# Substitutions in a minibinder against a Bacteroidota 3-oxoacyl-ACP synthase

A phenylalanine set among lysines, with a proline and an arginine nearby, marks the site studied here on a 3-oxoacyl-ACP synthase from Bacteroidota. The binder is a helical design of 68 residues. All structures and binding effects are computed estimates that await experimental confirmation.

Target sequence: MENIITKYCLIDSTKVIVDGKTEFENSANESFGDYMKSIYRHYDFKYPKYFKMDNLCKIAFIASEIILKDNEIIKTLDPNRIGVILQNSHSTIDTDLSYVDTIKDKSNYFPSPAIFVYTLPNVMIGEICIRNKFQGENTCFVAKEFDPDFITEYVNNLMDSEKLDVCLTGWADFIDNNYKATLFLVEKIKENQKDNISFRPENLKKINKEG

Starting binder: MKTGKEYRKYSTDPDYTPDQRVDAAMELYDDLNAAIASGASPEAIRALEAAGDRLIRVSNGEIPTDDP

The two are predicted to dock like this:
Amino acid sequence: MENIITKYCLIDSTKVIVDGKTEFENSANESFGDYMKSIYRHYDFKYPKYFKMDNLCKIAFIASEIILKDNEIIKTLDPNRIGVILQNSHSTIDTDLSYVDTIKDKSNYFPSPAIFVYTLPNVMIGEICIRNKFQGENTCFVAKEFDPDFITEYVNNLMDSEKLDVCLTGWADFIDNNYKATLFLVEKIKENQKDNISFRPENLKKINKEG
Amino acid sequence: MKTGKEYRKYSTDPDYTPDQRVDAAMELYDDLNAAIASGASPEAIRALEAAGDRLIRVSNGEIPTDDP
């Protein structure tokens, strides 16, 4: 039985794509912070904790929120069977660089507690899971680039072994103002869902190339 | 740029709307980041952090606006 992609979201520096449609454009060529604020306001999100997050967490969170915002069915499912499996090139390196900068000024030394929290591995997954109350397996794998073959195999193993019924998966990265998120909501195929994209490596590759 | 003391009203006054609290959080964390980058006093930074934490907790329904 093949799993399906029921919704996907891609965010790059120029646009937000949802299920093949451009839903928002960075027409003003705003910086990352202002661009994410514009996206946040466009979708009318109501989650103030977002503004406390670091940049990697912000782009991953926004993509996840866009995917999940109208999904009332997921709230009725067993949260232990909903997982989050992401890939990233350097998990928290952008935040680690910011933390080093805050302590380099020896005349004004005191590390910010908020920045320290965001240097821990898997923090972006934690923010998504806290927001959505997902309690299934969650892991961030470090990879040089998005690896659809690995992700497909790993997520299918979890779903085929009945550990998960739904998985939010994909790629989220932010390094030196180069950033991209491509997230997919993966579910088991149901009767009459033949119009959904199959969860296969070639389809993930094709979607990721939209950005 | 507002101080932590000036931001506290957004979490203590029950008449602010969810949209107003989102806008306040957005401004607050920009001001906090700017204060850290400019080398503001530890007291000023801690006040902003405390106001931000309370604003989030009130906005999430974890505590009421009249929580001490």

The binder meets the surface around target F51 through helices 2 and 3. Each candidate carries substitutions in the binder and is compared with the working design, the best sequence up to that point.

## E49Y+S59D

In helix 3, E49 hydrogen-bonds to target S112, and S59 rests against target P48. Given E49Y+S59D, the binder is predicted to bind less well, and the starting design stays. Y49 contacts target K52 and A114, hydrogen-bonding to the lysine, while D59 remains on the proline. Losing the serine bond or placing a charge against a nonpolar ring may outweigh the new contacts.

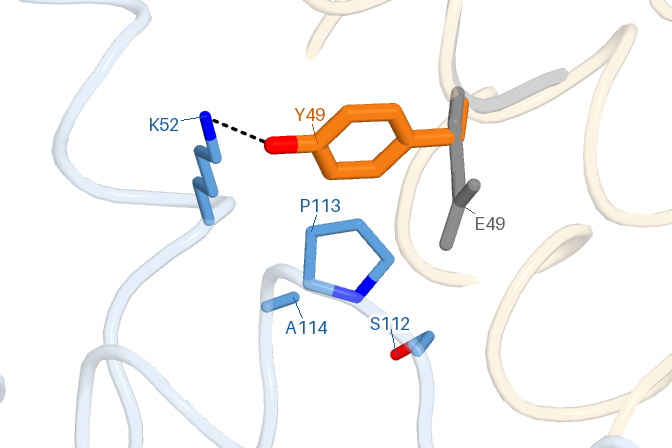
E49Y with target K52, S112, P113 and A114, showing the old side chain in gray, the new in orange and target residues in blue. Throughout, dashed lines are the polar contacts of just the one model drawn; only those that persist from model to model count as bonds in the text.

## D19L+A40S

D19 in helix 2 forms a salt bridge with target K46 and lies near the like-charged target D44; binder loop residue A40 grazes target N108. Following D19L+A40S, predicted binding is far weaker, and the pair is dropped. The binder cannot be placed reliably. The salt bridge may be worth more than relief from the nearby repulsion.

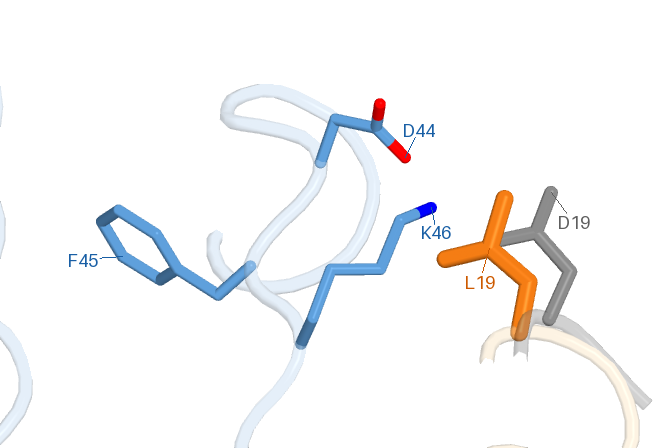
D19L overlaid on the earlier pose, with target D44, F45 and K46.

## M26W+Y29E

In helix 2, M26 lies against target K37, R41 and F51, and Y29 against target F51 and K52. Computed affinity for M26W+Y29E is sharply down, and neither is kept. No dependable binding geometry emerges. Both substitutions plausibly disturb the covering of the phenylalanine, one through rigid bulk and the other through charge.

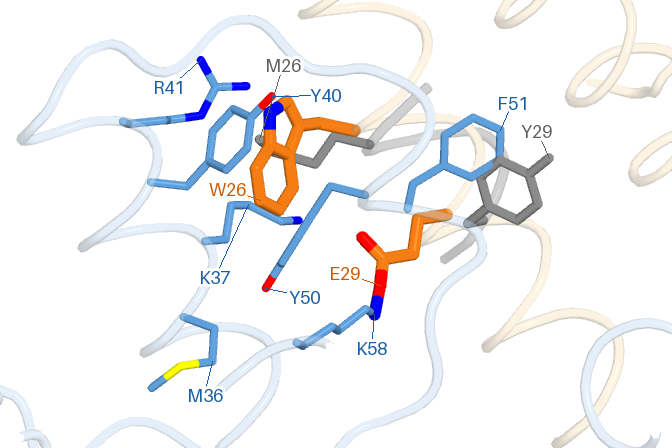
M26W+Y29E with target residues including K37, R41 and F51.

## N60E+D67E

Neither N60 in helix 3 nor D67 in the terminal loop touches the target consistently. With N60E+D67E, predicted affinity improves, and this becomes the working design. E60 brushes target Y47 and K49, while E67 still has no lasting contact. An added negative charge near a lysine-rich surface may help, although the two effects cannot be separated.

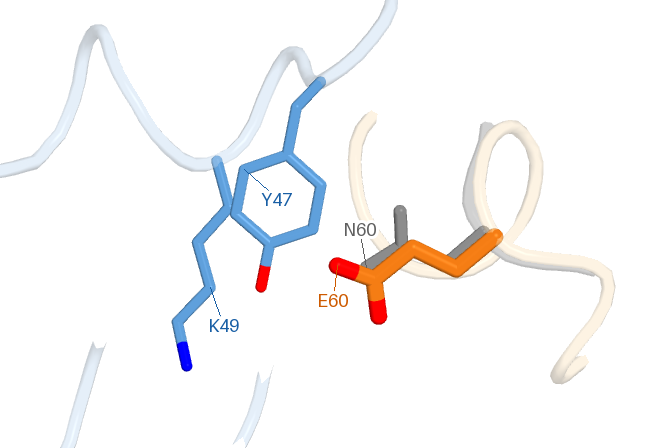
N60E with target Y47 and K49.

## E49V+D53K

In helix 3, E49 now only skims target S112, P113 and A114, while D53 pairs with target K52. If the binder receives E49V+D53K, it is expected to bind far worse, so the working design stands. Its placement is uncertain, but replacing a salt bridge with facing positive charges is a likely cost.

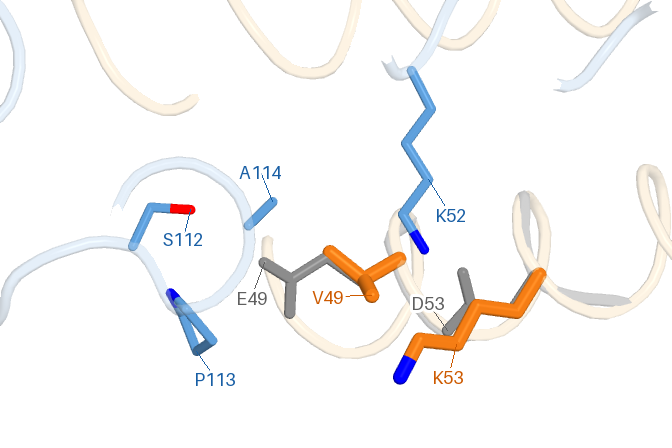
E49V+D53K overlaid on the earlier pose, with target K52, S112, P113 and A114.

## A25K+Y29R

A25 in helix 2 sits against target P48, and Y29, a turn further along, covers target F51 and K52. After A25K+Y29R, the target is predicted to be bound much more weakly, and the candidate is discarded. New contacts cannot be assigned. Long cationic side chains probably suit this already basic patch poorly.

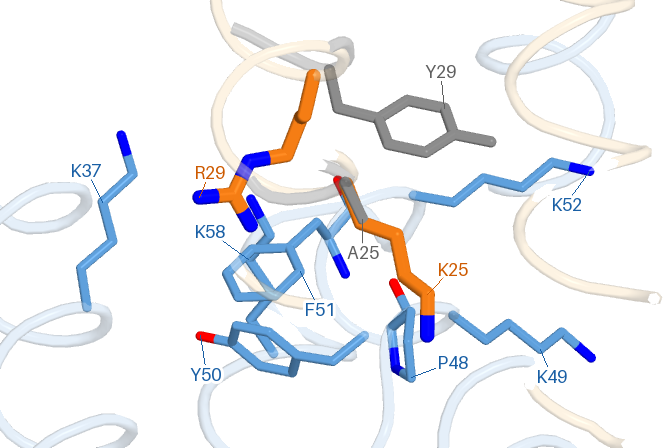
A25K+Y29R overlaid on the earlier pose, with target residues including P48, K49, F51 and K52.

## D19L+D30L

D19 and D30, three turns apart on helix 2, form salt bridges with target K46 and K37, respectively. The affinity prediction for D19L+D30L falls steeply, and both aspartates stay. The modelled complex is unreliable. Leucine favors helices but cannot pair with a charge, so the helix may lose its electrostatic anchoring at both points.

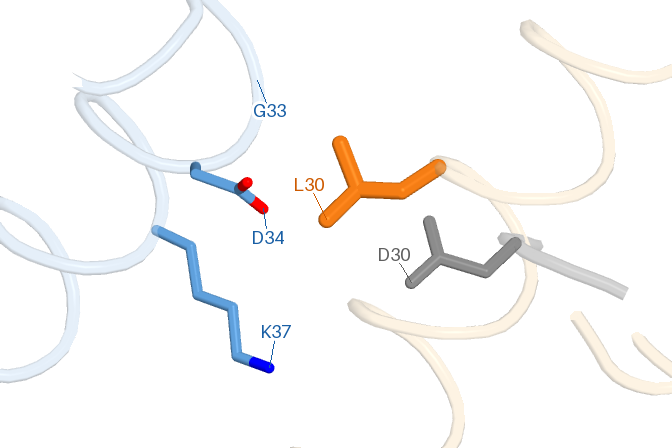
D30L with target G33, D34 and K37.

## R8L+D23E

R8 in helix 1 has no persistent target contact, and D23 in helix 2 pairs with target R41. For R8L+D23E, computed affinity improves over the working design, and both are carried forward. E23 keeps the salt bridge, and L8 stays off the interface. The unchanged contacts do not explain the gain; glutamate's longer reach or the removal of a positive charge could contribute.

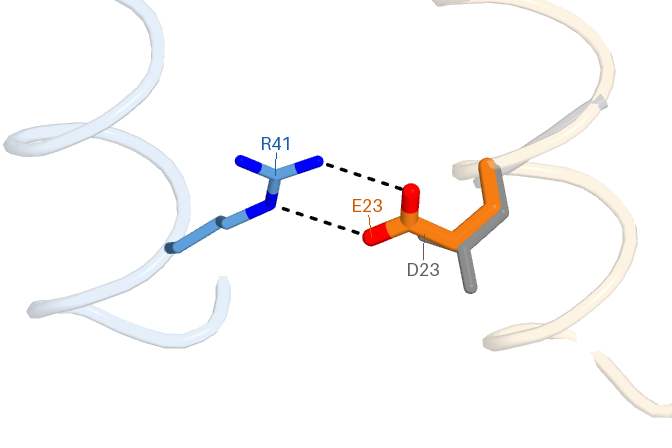
D23E with target R41.

## M26W+I56Y

M26 fits against target K37, R41 and F51, while I56 in helix 3 leans on target K49 and K52. Given M26W+I56Y, the binder is expected to bind much less well, and the pair is not adopted. No trustworthy pose results. The larger rings may crowd the interface, though tryptophan is again tested only alongside another change.

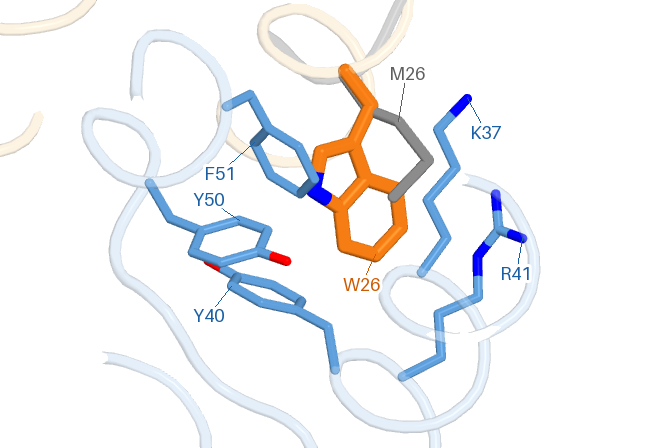
M26W overlaid on the earlier pose, with target K37, Y40, R41, Y50 and F51.

## A25W+D30W

A25 touches target P48, and D30 pairs with target K37. Following A25W+D30W, modelled binding is far poorer than that of the working design, which is retained. The binder's position is unresolved. An indole in place of a methyl group could push helix 2 away, and the other tryptophan cannot supply the salt bridge.

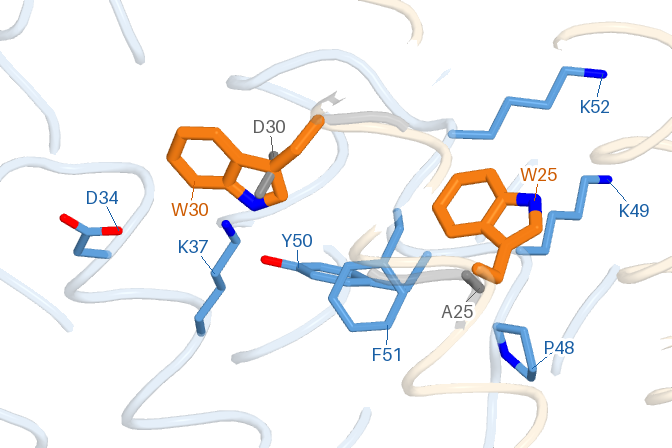
A25W+D30W overlaid on the earlier pose, with target residues including K37, P48 and F51.

## E23R+A25Q

E23 holds the salt bridge to target R41, and nearby A25 meets target P48. Predicted affinity for E23R+A25Q drops heavily, and the candidate is set aside. There is no reliable structure to inspect, but arginine facing arginine should repel, and glutamine may be too large beside the proline.

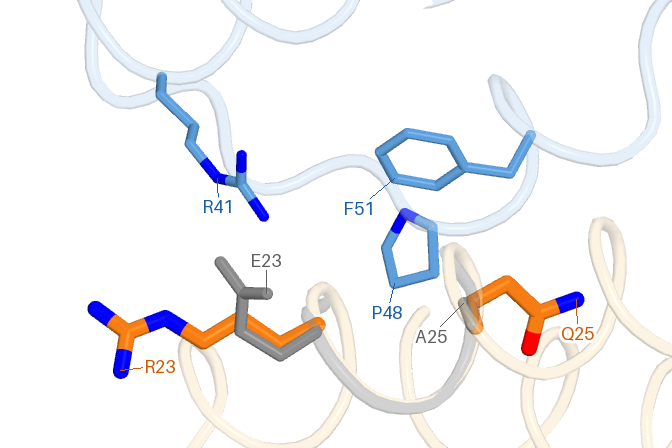
E23R+A25Q overlaid on the earlier pose, with target R41, P48 and F51.

## M26D+D53Y

M26 spans target K37, R41 and F51, and D53 offsets the charge of target K52. With M26D+D53Y, computed affinity is greatly diminished, and neither is kept. The contacts remain undetermined. Despite its basic neighbors, aspartate probably cannot replace methionine's nonpolar surface against the phenylalanine, while tyrosine gives up an ion pair.

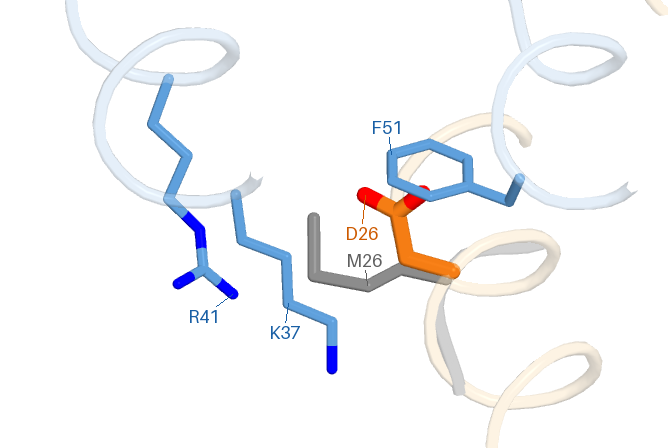
M26D overlaid on the earlier pose, with target K37, R41 and F51.

## V22F+A25K

V22 in helix 2 nestles among target Y40, K46, P48 and F51, with A25 also on the proline. If the binder carries V22F+A25K, it is predicted to bind far worse, leaving the working design unchanged. No clear binding mode appears. The rigid ring may not fit, the lysine may be repelled, or both.

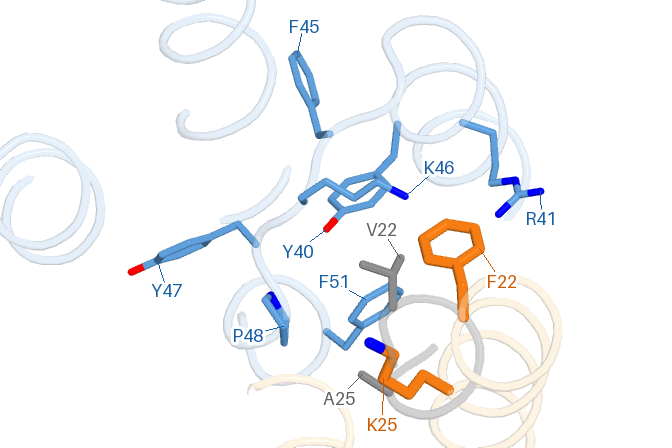
V22F+A25K with target residues including Y40, K46, P48 and F51.

## D30A+S59D

D30 pairs with target K37, and S59 adjoins target P48. After D30A+S59D, the target is expected to be bound less well, and the pair is dropped. A30 makes no stable contact, while D59 stays against the proline. The missing salt bridge is a plausible cost, although S59D also appears in the earlier, weaker E49Y+S59D and may share responsibility.

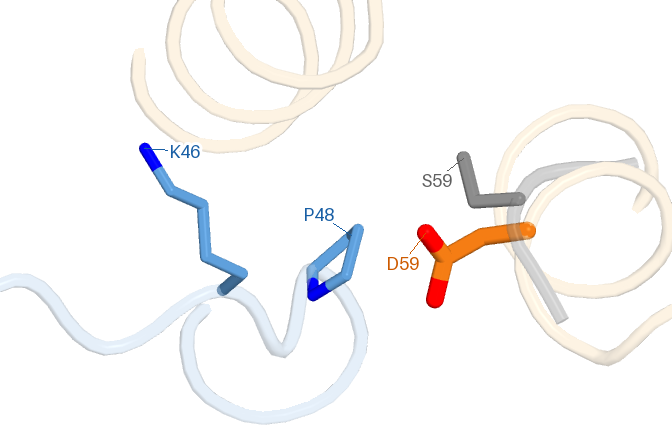
S59D with target K46 and P48, the old binder overlaid on the new pose.

## V22E+I56L

V22 contacts target Y40, K46, P48 and F51, and I56 contacts target K49 and K52. Computed affinity for V22E+I56L is up, and both enter the working design.

E22 retains valine's packing partners and adds a salt bridge to target K46, along with hydrogen bonds to target Y40 and the backbone of target Y47. L56 keeps both lysines and also reaches target P48. Binder A25 loosens against that proline, and binder D19 is no longer close to target D44. Glutamate probably suits this spot because its methylene groups pack while its carboxylate finds polar partners, though leucine may share in the gain.

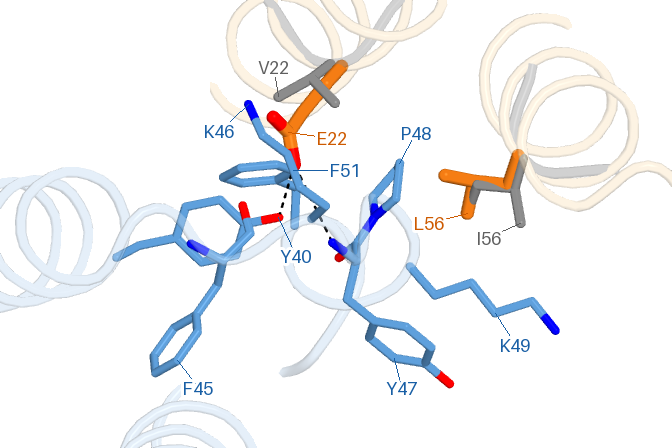
V22E+I56L with target residues including Y40, K46, Y47, P48 and K49, the old binder overlaid on the new pose.

## A25M+M26L

A25 now lies only lightly against target P48 and F51, while M26 still meets target K37, R41 and F51. With A25M+M26L, predicted affinity is much reduced, and the candidate is rejected. Its geometry is uncertain. Both substitutions are nonpolar, which points to shape: methionine may overfill the alanine's space, or branched leucine may lack the necessary reach.

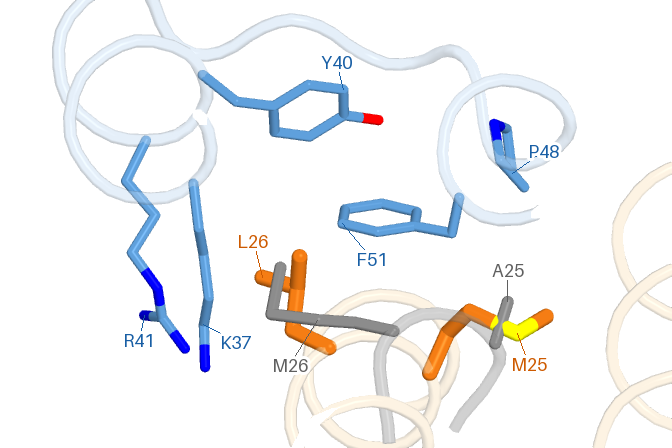
A25M+M26L with target K37, Y40, R41, P48 and F51.

## A25W+Y29W

A25 borders target P48 and F51, and Y29 lies across target F51 and K52. Given A25W+Y29W, the binder is expected to bind far more weakly, and the working design stands. The complex cannot be modelled with confidence. Tryptophans on successive helical turns probably need more room than this surface offers.

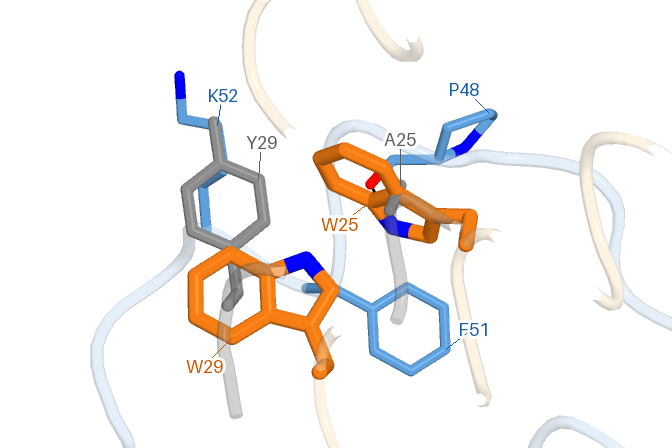
A25W+Y29W with target P48, F51 and K52.

## R8L+V22E+D23E+I56L+N60E+D67E

The best design overall combines N60E+D67E, R8L+D23E and V22E+I56L. It is predicted to bind far better than the starting binder, and its interface is modelled with confidence.

Final binder: MKTGKEYLKYSTDPDYTPDQREEAAMELYDDLNAAIASGASPEAIRALEAAGDRLLRVSEGEIPTDEP

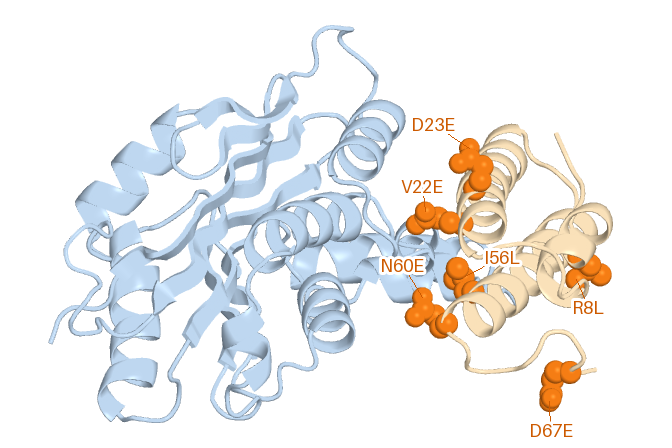
The final complex, with the target in pale blue, the binder in pale orange and side chains that differ from the start as orange spheres.

The predictions favor a closely fitted nonpolar center surrounded by acids. Because substitutions come in pairs, the preference at each position is an inference. At the center, flexible M26 and aromatic Y29 cover target F51, aliphatic L56 lies on target P48, K49 and K52, and small, uncharged residues at binder positions 25 and 59 flank the proline.

Around this center, binder D19 and E22 pair with target K46, E23 with target R41, D30 with target K37, and D53 with target K52, while E60 rests against target K49. Position 22 shows that an acid can replace a hydrophobic residue when it keeps the packing and gains polar partners.

The predictions disfavor candidates that remove these salt bridges, add lysine or arginine to the binding face, enlarge A25, or introduce bulkier aromatics. Negative charge alone is not enough, since candidates with an acid at binder position 26, 29 or 59 all lose predicted affinity. Carboxylates are favored where they can reach a basic side chain or hydrogen-bond donor while leaving the packing on target F51 and P48 intact.